# Design review: a nanobody against a Streptomyces ATP-binding protein

Target, the ATP-binding protein: MLVRNRRSANWSLEAAVWSPKKACSNVVRQLHDWGYREADQAAGDLTEALVRATVADGGRRVSLHLADQNRQALIVALSHRPGLAVADTAVLAELTSLGAVSCGTDTAEDGRRIWAVLDL

Starting nanobody: QVQLQESGGGLVQAGGSLRLSCAASGQTDDLTLMGWFRQAPGKEREFVALILLLIGMTYYADSVQGRFTISRDNAETTVYLQMNSLKPEDTAVYYCAASLLYVFRDPEKYDYWGQGTQVTVSS

The predicted pose of the binder on its target:
Amino acid sequence: MLVRNRRSANWSLEAAVWSPKKACSNVVRQLHDWGYREADQAAGDLTEALVRATVADGGRRVSLHLADQNRQALIVALSHRPGLAVADTAVLAELTSLGAVSCGTDTAEDGRRIWAVLDL
Amino acid sequence: QVQLQESGGGLVQAGGSLRLSCAASGQTDDLTLMGWFRQAPGKEREFVALILLLIGMTYYADSVQGRFTISRDNAETTVYLQMNSLKPEDTAVYYCAASLLYVFRDPEKYDYWGQGTQVTVSS
């Protein structure tokens, strides 16, 4: 029997100083529930950096998404701060140094998104 | 193997609309994303839009944001690009692309490509 990993989780968090650590715990716990136990440091660090930058955008909430497909994790954070005129891209270098195989940022209608991809 | 077939291209007046379709067939269950790229004569292929097949999240190039919408038909693994408020600068061959990995905007990392469909926007 071939089992294909196609699963996702999401959370809505307050945009608060404690949110990066809370998000890290949520993502690491979810990865454990999916059977991945060797990605704690990288996934946690990436999530913390993503959420920290997203909280700094100044919205009231952070939407966080985690997807696992083909043993590759996608982590996305959305700021819910519409109308950001200047994208701060300094976080992208940090994400790469923390082990993201790909990362980026864009502006959606309802806020700025930051995403990172991690090989599991 | 996955095969991609585009349709819906053509000639349209500036300000008009077109809808492109991309039908995926074969071993489509492993795809993480599908998207659209375009190439104008003498230019490099550029990203237009993508959709993440598992979570439905969509991404757009700045030049098309607010004018183009990517969507999909879950039943047949068909992706659509609705192009509104078309400009002469949108004239290009549009390529459907798909990947097994989360490669986002990087065309060199996409695994599968269609043959392309021409879109021509006249002034």

The site combined a largely nonpolar strand surface (target Ala67, Leu74, Val76, Trp115, Val117) with polar residues, including Arg4, Arg6, Arg7, Gln69, Asn70, Asp106 and Arg113. All three binder CDR loops touched it. Numbering is sequential along each chain and follows no antibody scheme.

All structures and binding outcomes were predicted, not measured. Each variant was compared with its parent, the best design up to that point.

## 1. L54D

Binder Leu54, in CDR2, rested against target Arg6 and Arg7. L54D gave a worse predicted binder. Aspartate lost the Arg7 contact, and binder Asp30 lost its salt bridge to target Arg4. Nonpolar packing probably mattered more here than charge complementarity.

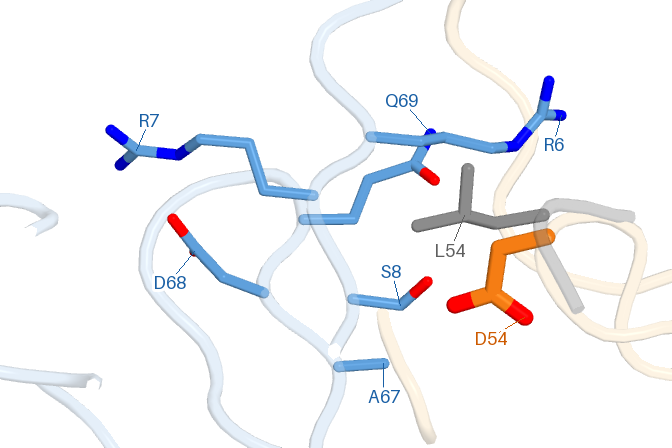
L54D near target Arg6 and Arg7, with the old side chain gray, the new one orange and target residues blue. In every panel, a dashed line is a polar contact in that particular model; the description keeps to bonds found in a majority of the models.

## 2. D29F

Binder Asp29, in CDR1, only grazed target Arg6 and Gln69. D29F was expected to leave the complex about as strong, and was not kept. The ring lay against target Arg4 and Arg6, and binder Asp30 gained a backbone hydrogen bond to target Gln69, without evident benefit.

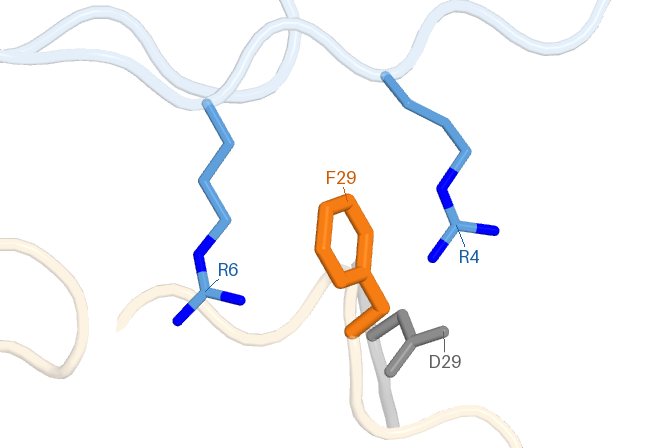
D29F beside target Arg4 and Arg6.

## 3. L54E

This substitution put a longer acid in place of binder Leu54, against target Arg6 and Arg7. It left the modelled binder less sticky. Glutamate kept both contacts, reached target Ser8 and hydrogen-bonded to the Arg7 backbone. These gains did not explain the decline; partly burying a charge may have been costly.

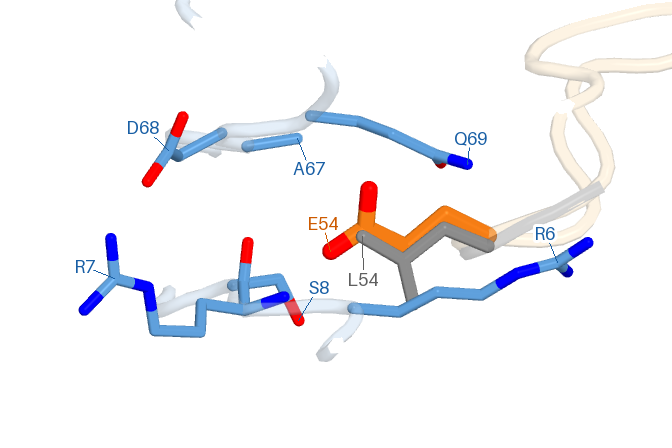
L54E with target Arg6, Arg7 and Ser8.

## 4. Y102W

Binder Tyr102, in CDR3, touched target Gln72, Leu74 and Val117, with a backbone hydrogen bond to Gln72. Y102W gave a better predicted binder and became the parent. Tryptophan lost that bond but extended its packing to target Ala67, Gln69 and Ala73, while binder Leu54 reached target Ser8. The larger ring probably covered the strand surface more fully.

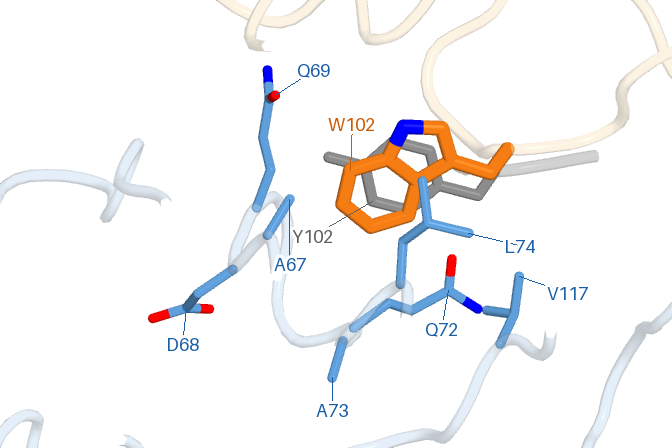
Y102W among target Ala67, Gln69, Gln72, Leu74 and Val117.

## 5. L54Y

In the new parent, Leu54 contacted target Arg6, Arg7 and Ser8. L54Y was expected to weaken the complex greatly. No reliable pose emerged, so crowding by the ring remained only a possible explanation.

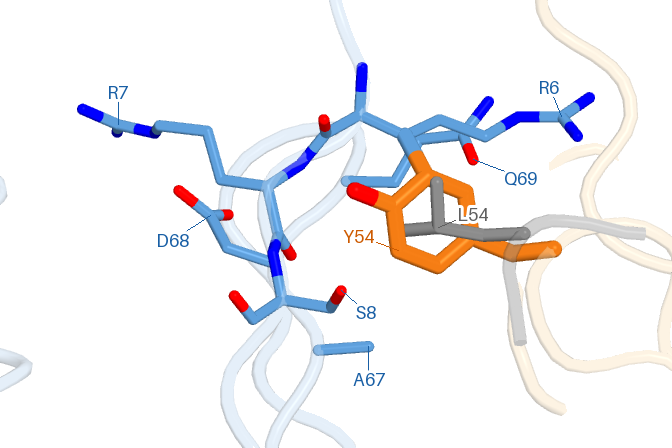
L54Y near target Arg6, Arg7 and Ser8.

## 6. L54W

Tryptophan replaced binder Leu54 against the same target stretch, Arg6 to Ser8. The modelled binder became far less sticky. The indole additionally reached target Ala67 and hydrogen-bonded to Gln69, but binder residues 29 to 31 lost backbone bonds to target Gln69 and Asn70. Its bulk may have displaced CDR1.

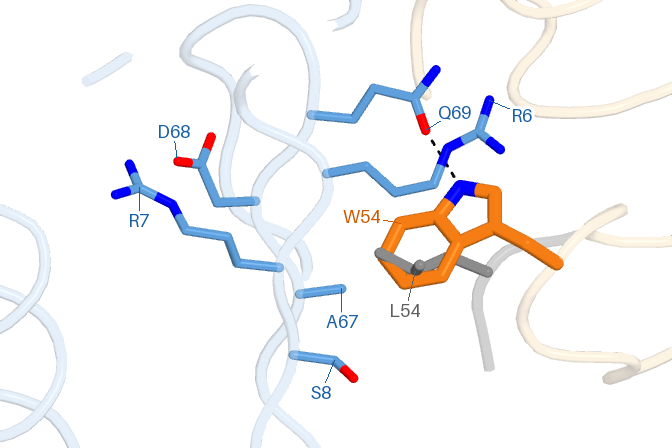
L54W with target Arg6, Arg7, Ser8, Ala67 and Gln69.

## 7. W102I

Binder Trp102 spanned target Ala67, Gln69, Gln72, Ala73, Leu74 and Val117. W102I produced a far worse predicted binder. Isoleucine packed only against Val117, though it formed a backbone bond to Gln72, and binder residues 29 to 31 lost theirs to target Gln69. Hydrophobicity without a broad ring was apparently insufficient.

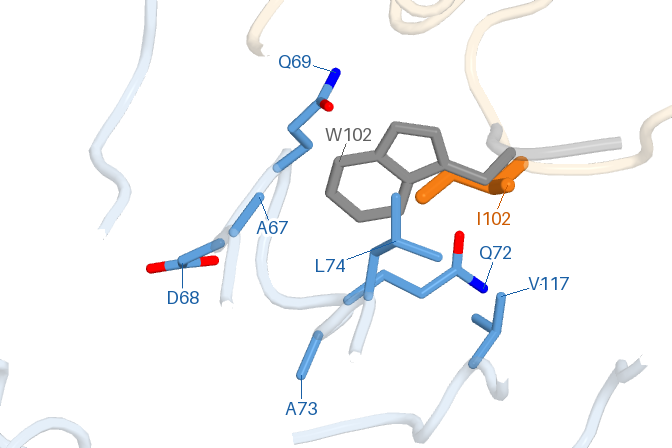
W102I among target Gln69, Gln72, Leu74 and Val117.

## 8. L54D

Aspartate again replaced binder Leu54, now in the Trp102 parent, where the leucine touched target Arg6, Arg7 and Ser8. The complex was predicted to weaken sharply. No dependable pose was available to explain this, but the direction matched both earlier acidic variants.

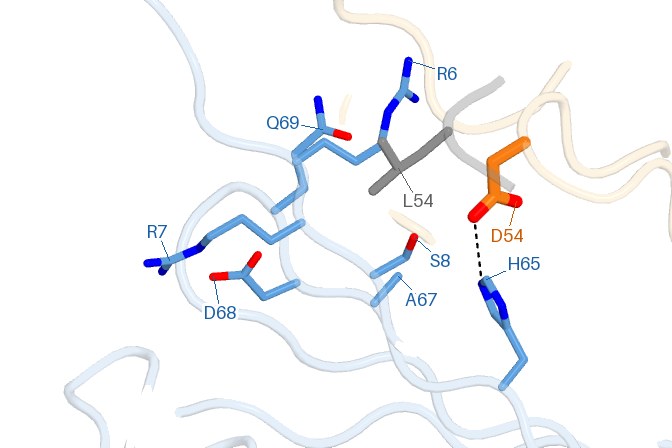
L54D near target Arg6, Arg7, Ser8 and His65.

## 9. W102K

Lysine replaced binder Trp102, which covered the patch around target Leu74 and Val117. Predicted stickiness fell steeply, and the variant could not be placed with confidence. A flexible, charged chain was probably a poor match for this largely nonpolar surface.

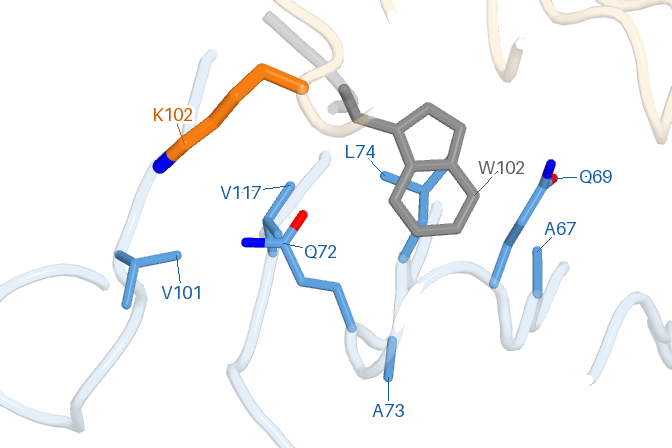
W102K laid onto the parent's pose, near target Ala67, Leu74 and Val117.

## 10. Y59R

Binder Tyr59, in CDR2, lay against target Asp106 and Arg113. Y59R yielded a much worse predicted binder, with no trustworthy pose. Loss of the ring or repulsion from Arg113 may have outweighed any attraction to Asp106.

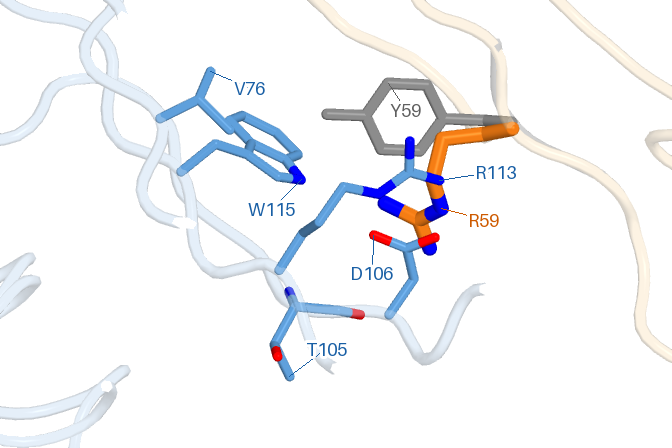
Y59R laid onto the parent's pose, near target Asp106, Arg113 and Trp115.

## 11. Y59F

This substitution removed only the hydroxyl of binder Tyr59, beside target Asp106 and Arg113. It was expected to strengthen the complex and was carried forward with Y102W. Phenylalanine kept both contacts and added target Trp115, while binder Trp102 reached target Asp68. The less polar ring probably settled better against Trp115.

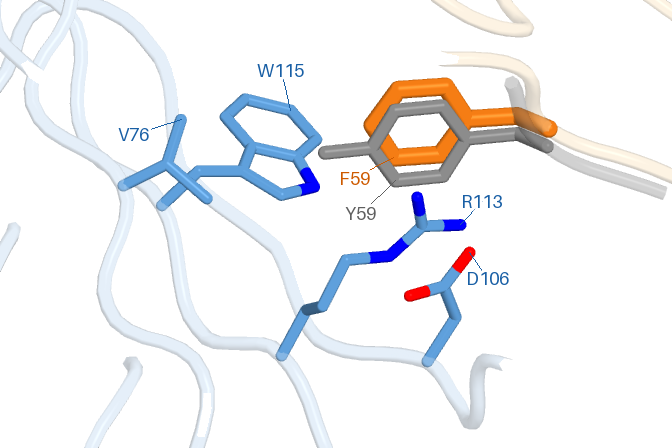
Y59F with target Asp106, Arg113 and Trp115.

## 12. P107E

Binder Pro107, in CDR3, had no persistent contact with the target. P107E left the modelled binder about as sticky and was not kept. Glutamate also stayed clear of the interface, which probably explained the tolerance, although some contacts elsewhere lapsed, including binder Phe59 against target Trp115.

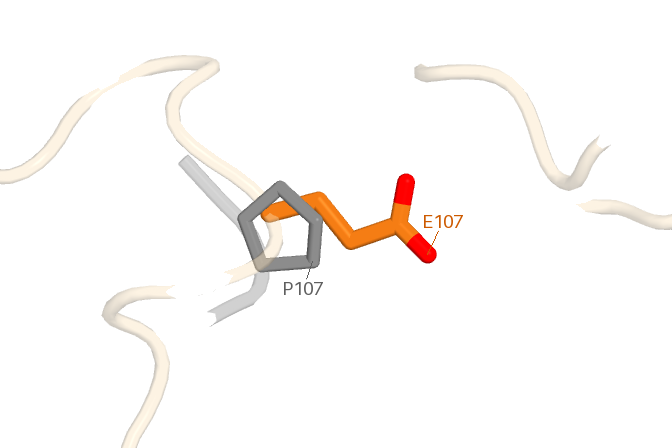
P107E, with no target residue close enough to draw.

## 13. D30W

Binder Asp30, in CDR1, formed a salt bridge with target Arg4 and backbone hydrogen bonds to Gln69 and Asn70. D30W made a worse predicted binder. Tryptophan leaned on target Leu2 and Arg4 and kept the Asn70 bond, but this apparently did not repay the lost salt bridge and Gln69 bond.

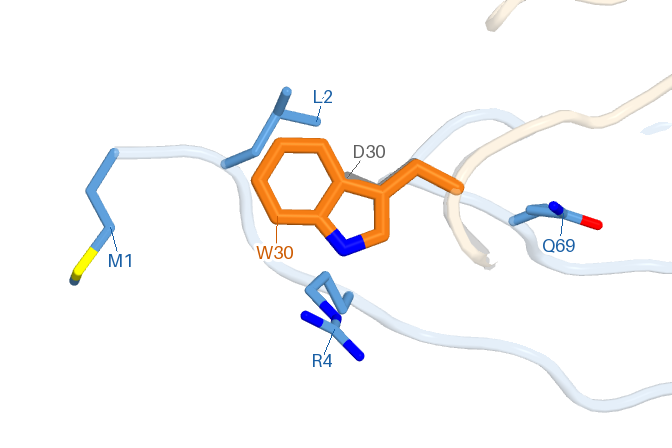
D30W near target Leu2, Arg4 and Gln69.

## 14. T32L

Binder Thr32, in CDR1, sat against target Gln69. T32L was expected to weaken the complex severely. Leucine still touched Gln69, but backbone bonds from binder Asp30 to target Asn70 and binder Leu31 to target Gln69 disappeared. The larger side chain may have pushed the loop out of position.

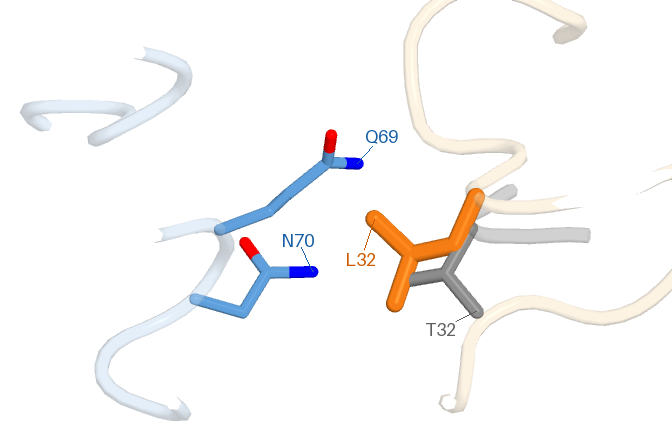
T32L beside target Gln69 and Asn70.

## 15. L31P

Binder Leu31, in CDR1, made a backbone hydrogen bond to target Gln69. L31P reduced predicted stickiness. Proline kept that bond, and binder Asp30 gained a salt bridge to target Arg6, but CDR1 lost backbone bonds to target Arg6 and Asn70. Proline's constrained backbone may have distorted the loop.

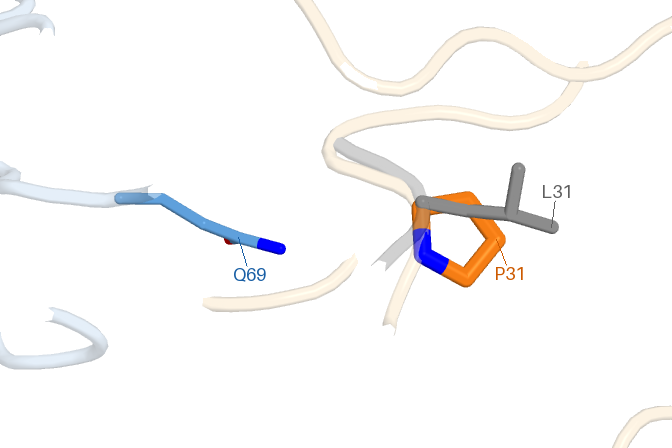
L31P beside target Gln69.

## 16. D29F

In the parent carrying Trp102 and Phe59, Asp29 made a backbone hydrogen bond to target Arg6. D29F gave a better predicted binder and was kept. Phenylalanine lay against target Arg4 and Arg6 and made a backbone bond to Gln69, while binder framework residue Glu76 gained a salt bridge to target Arg6. Neither bond had appeared in variant 2, suggesting that the intervening substitutions changed how CDR1 sat.

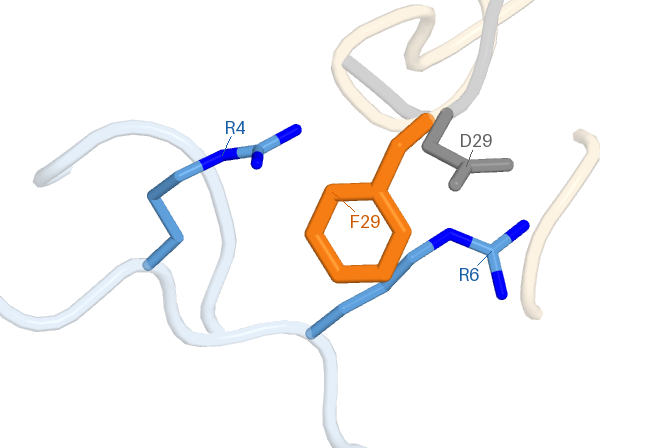
D29F with target Arg4 and Arg6.

## The resulting design

The best design combined Y102W, Y59F and D29F. It was predicted to bind far better than the start, with a confidently modelled interface.

Final sequence: QVQLQESGGGLVQAGGSLRLSCAASGQTFDLTLMGWFRQAPGKEREFVALILLLIGMTFYADSVQGRFTISRDNAETTVYLQMNSLKPEDTAVYYCAASLLWVFRDPEKYDYWGQGTQVTVSS

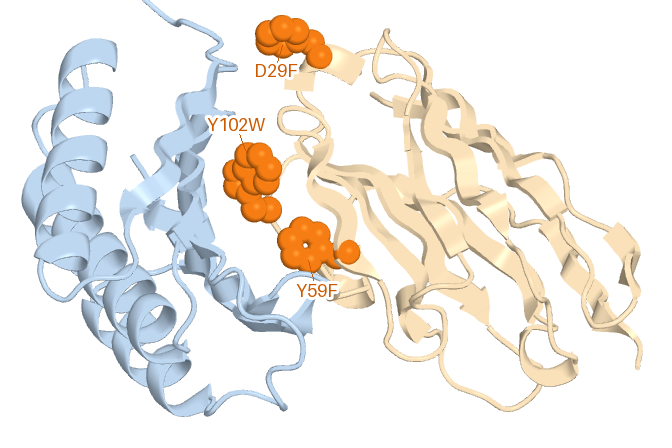
The final complex, with the target pale blue, the binder pale orange and the D29F, Y59F and Y102W side chains as orange spheres.

## What this target wants

The predictions favored aromatic side chains at three binder positions: tryptophan at 102 over target Ala67, Leu74 and Val117; phenylalanine at 59 against target Asp106, Arg113 and Trp115; and, with those two present, phenylalanine at 29 along target Arg4 and Arg6.

They also favored keeping binder Asp30 for its salt bridge to target Arg4, Leu31 and a compact Thr32 beside target Gln69, and a medium-sized, nonpolar Leu54 against target Arg6 to Ser8. Binder Met57 and Phe104 supplied further packing, and binder Arg105 paired with target Asp106, though none of these was varied.

The models disfavored acids or large rings at binder position 54, isoleucine or lysine at 102, arginine at 59, and substitutions that cost CDR1 its backbone bond to target Asn70. A nearby opposite charge on the target was not enough to justify a charged side chain.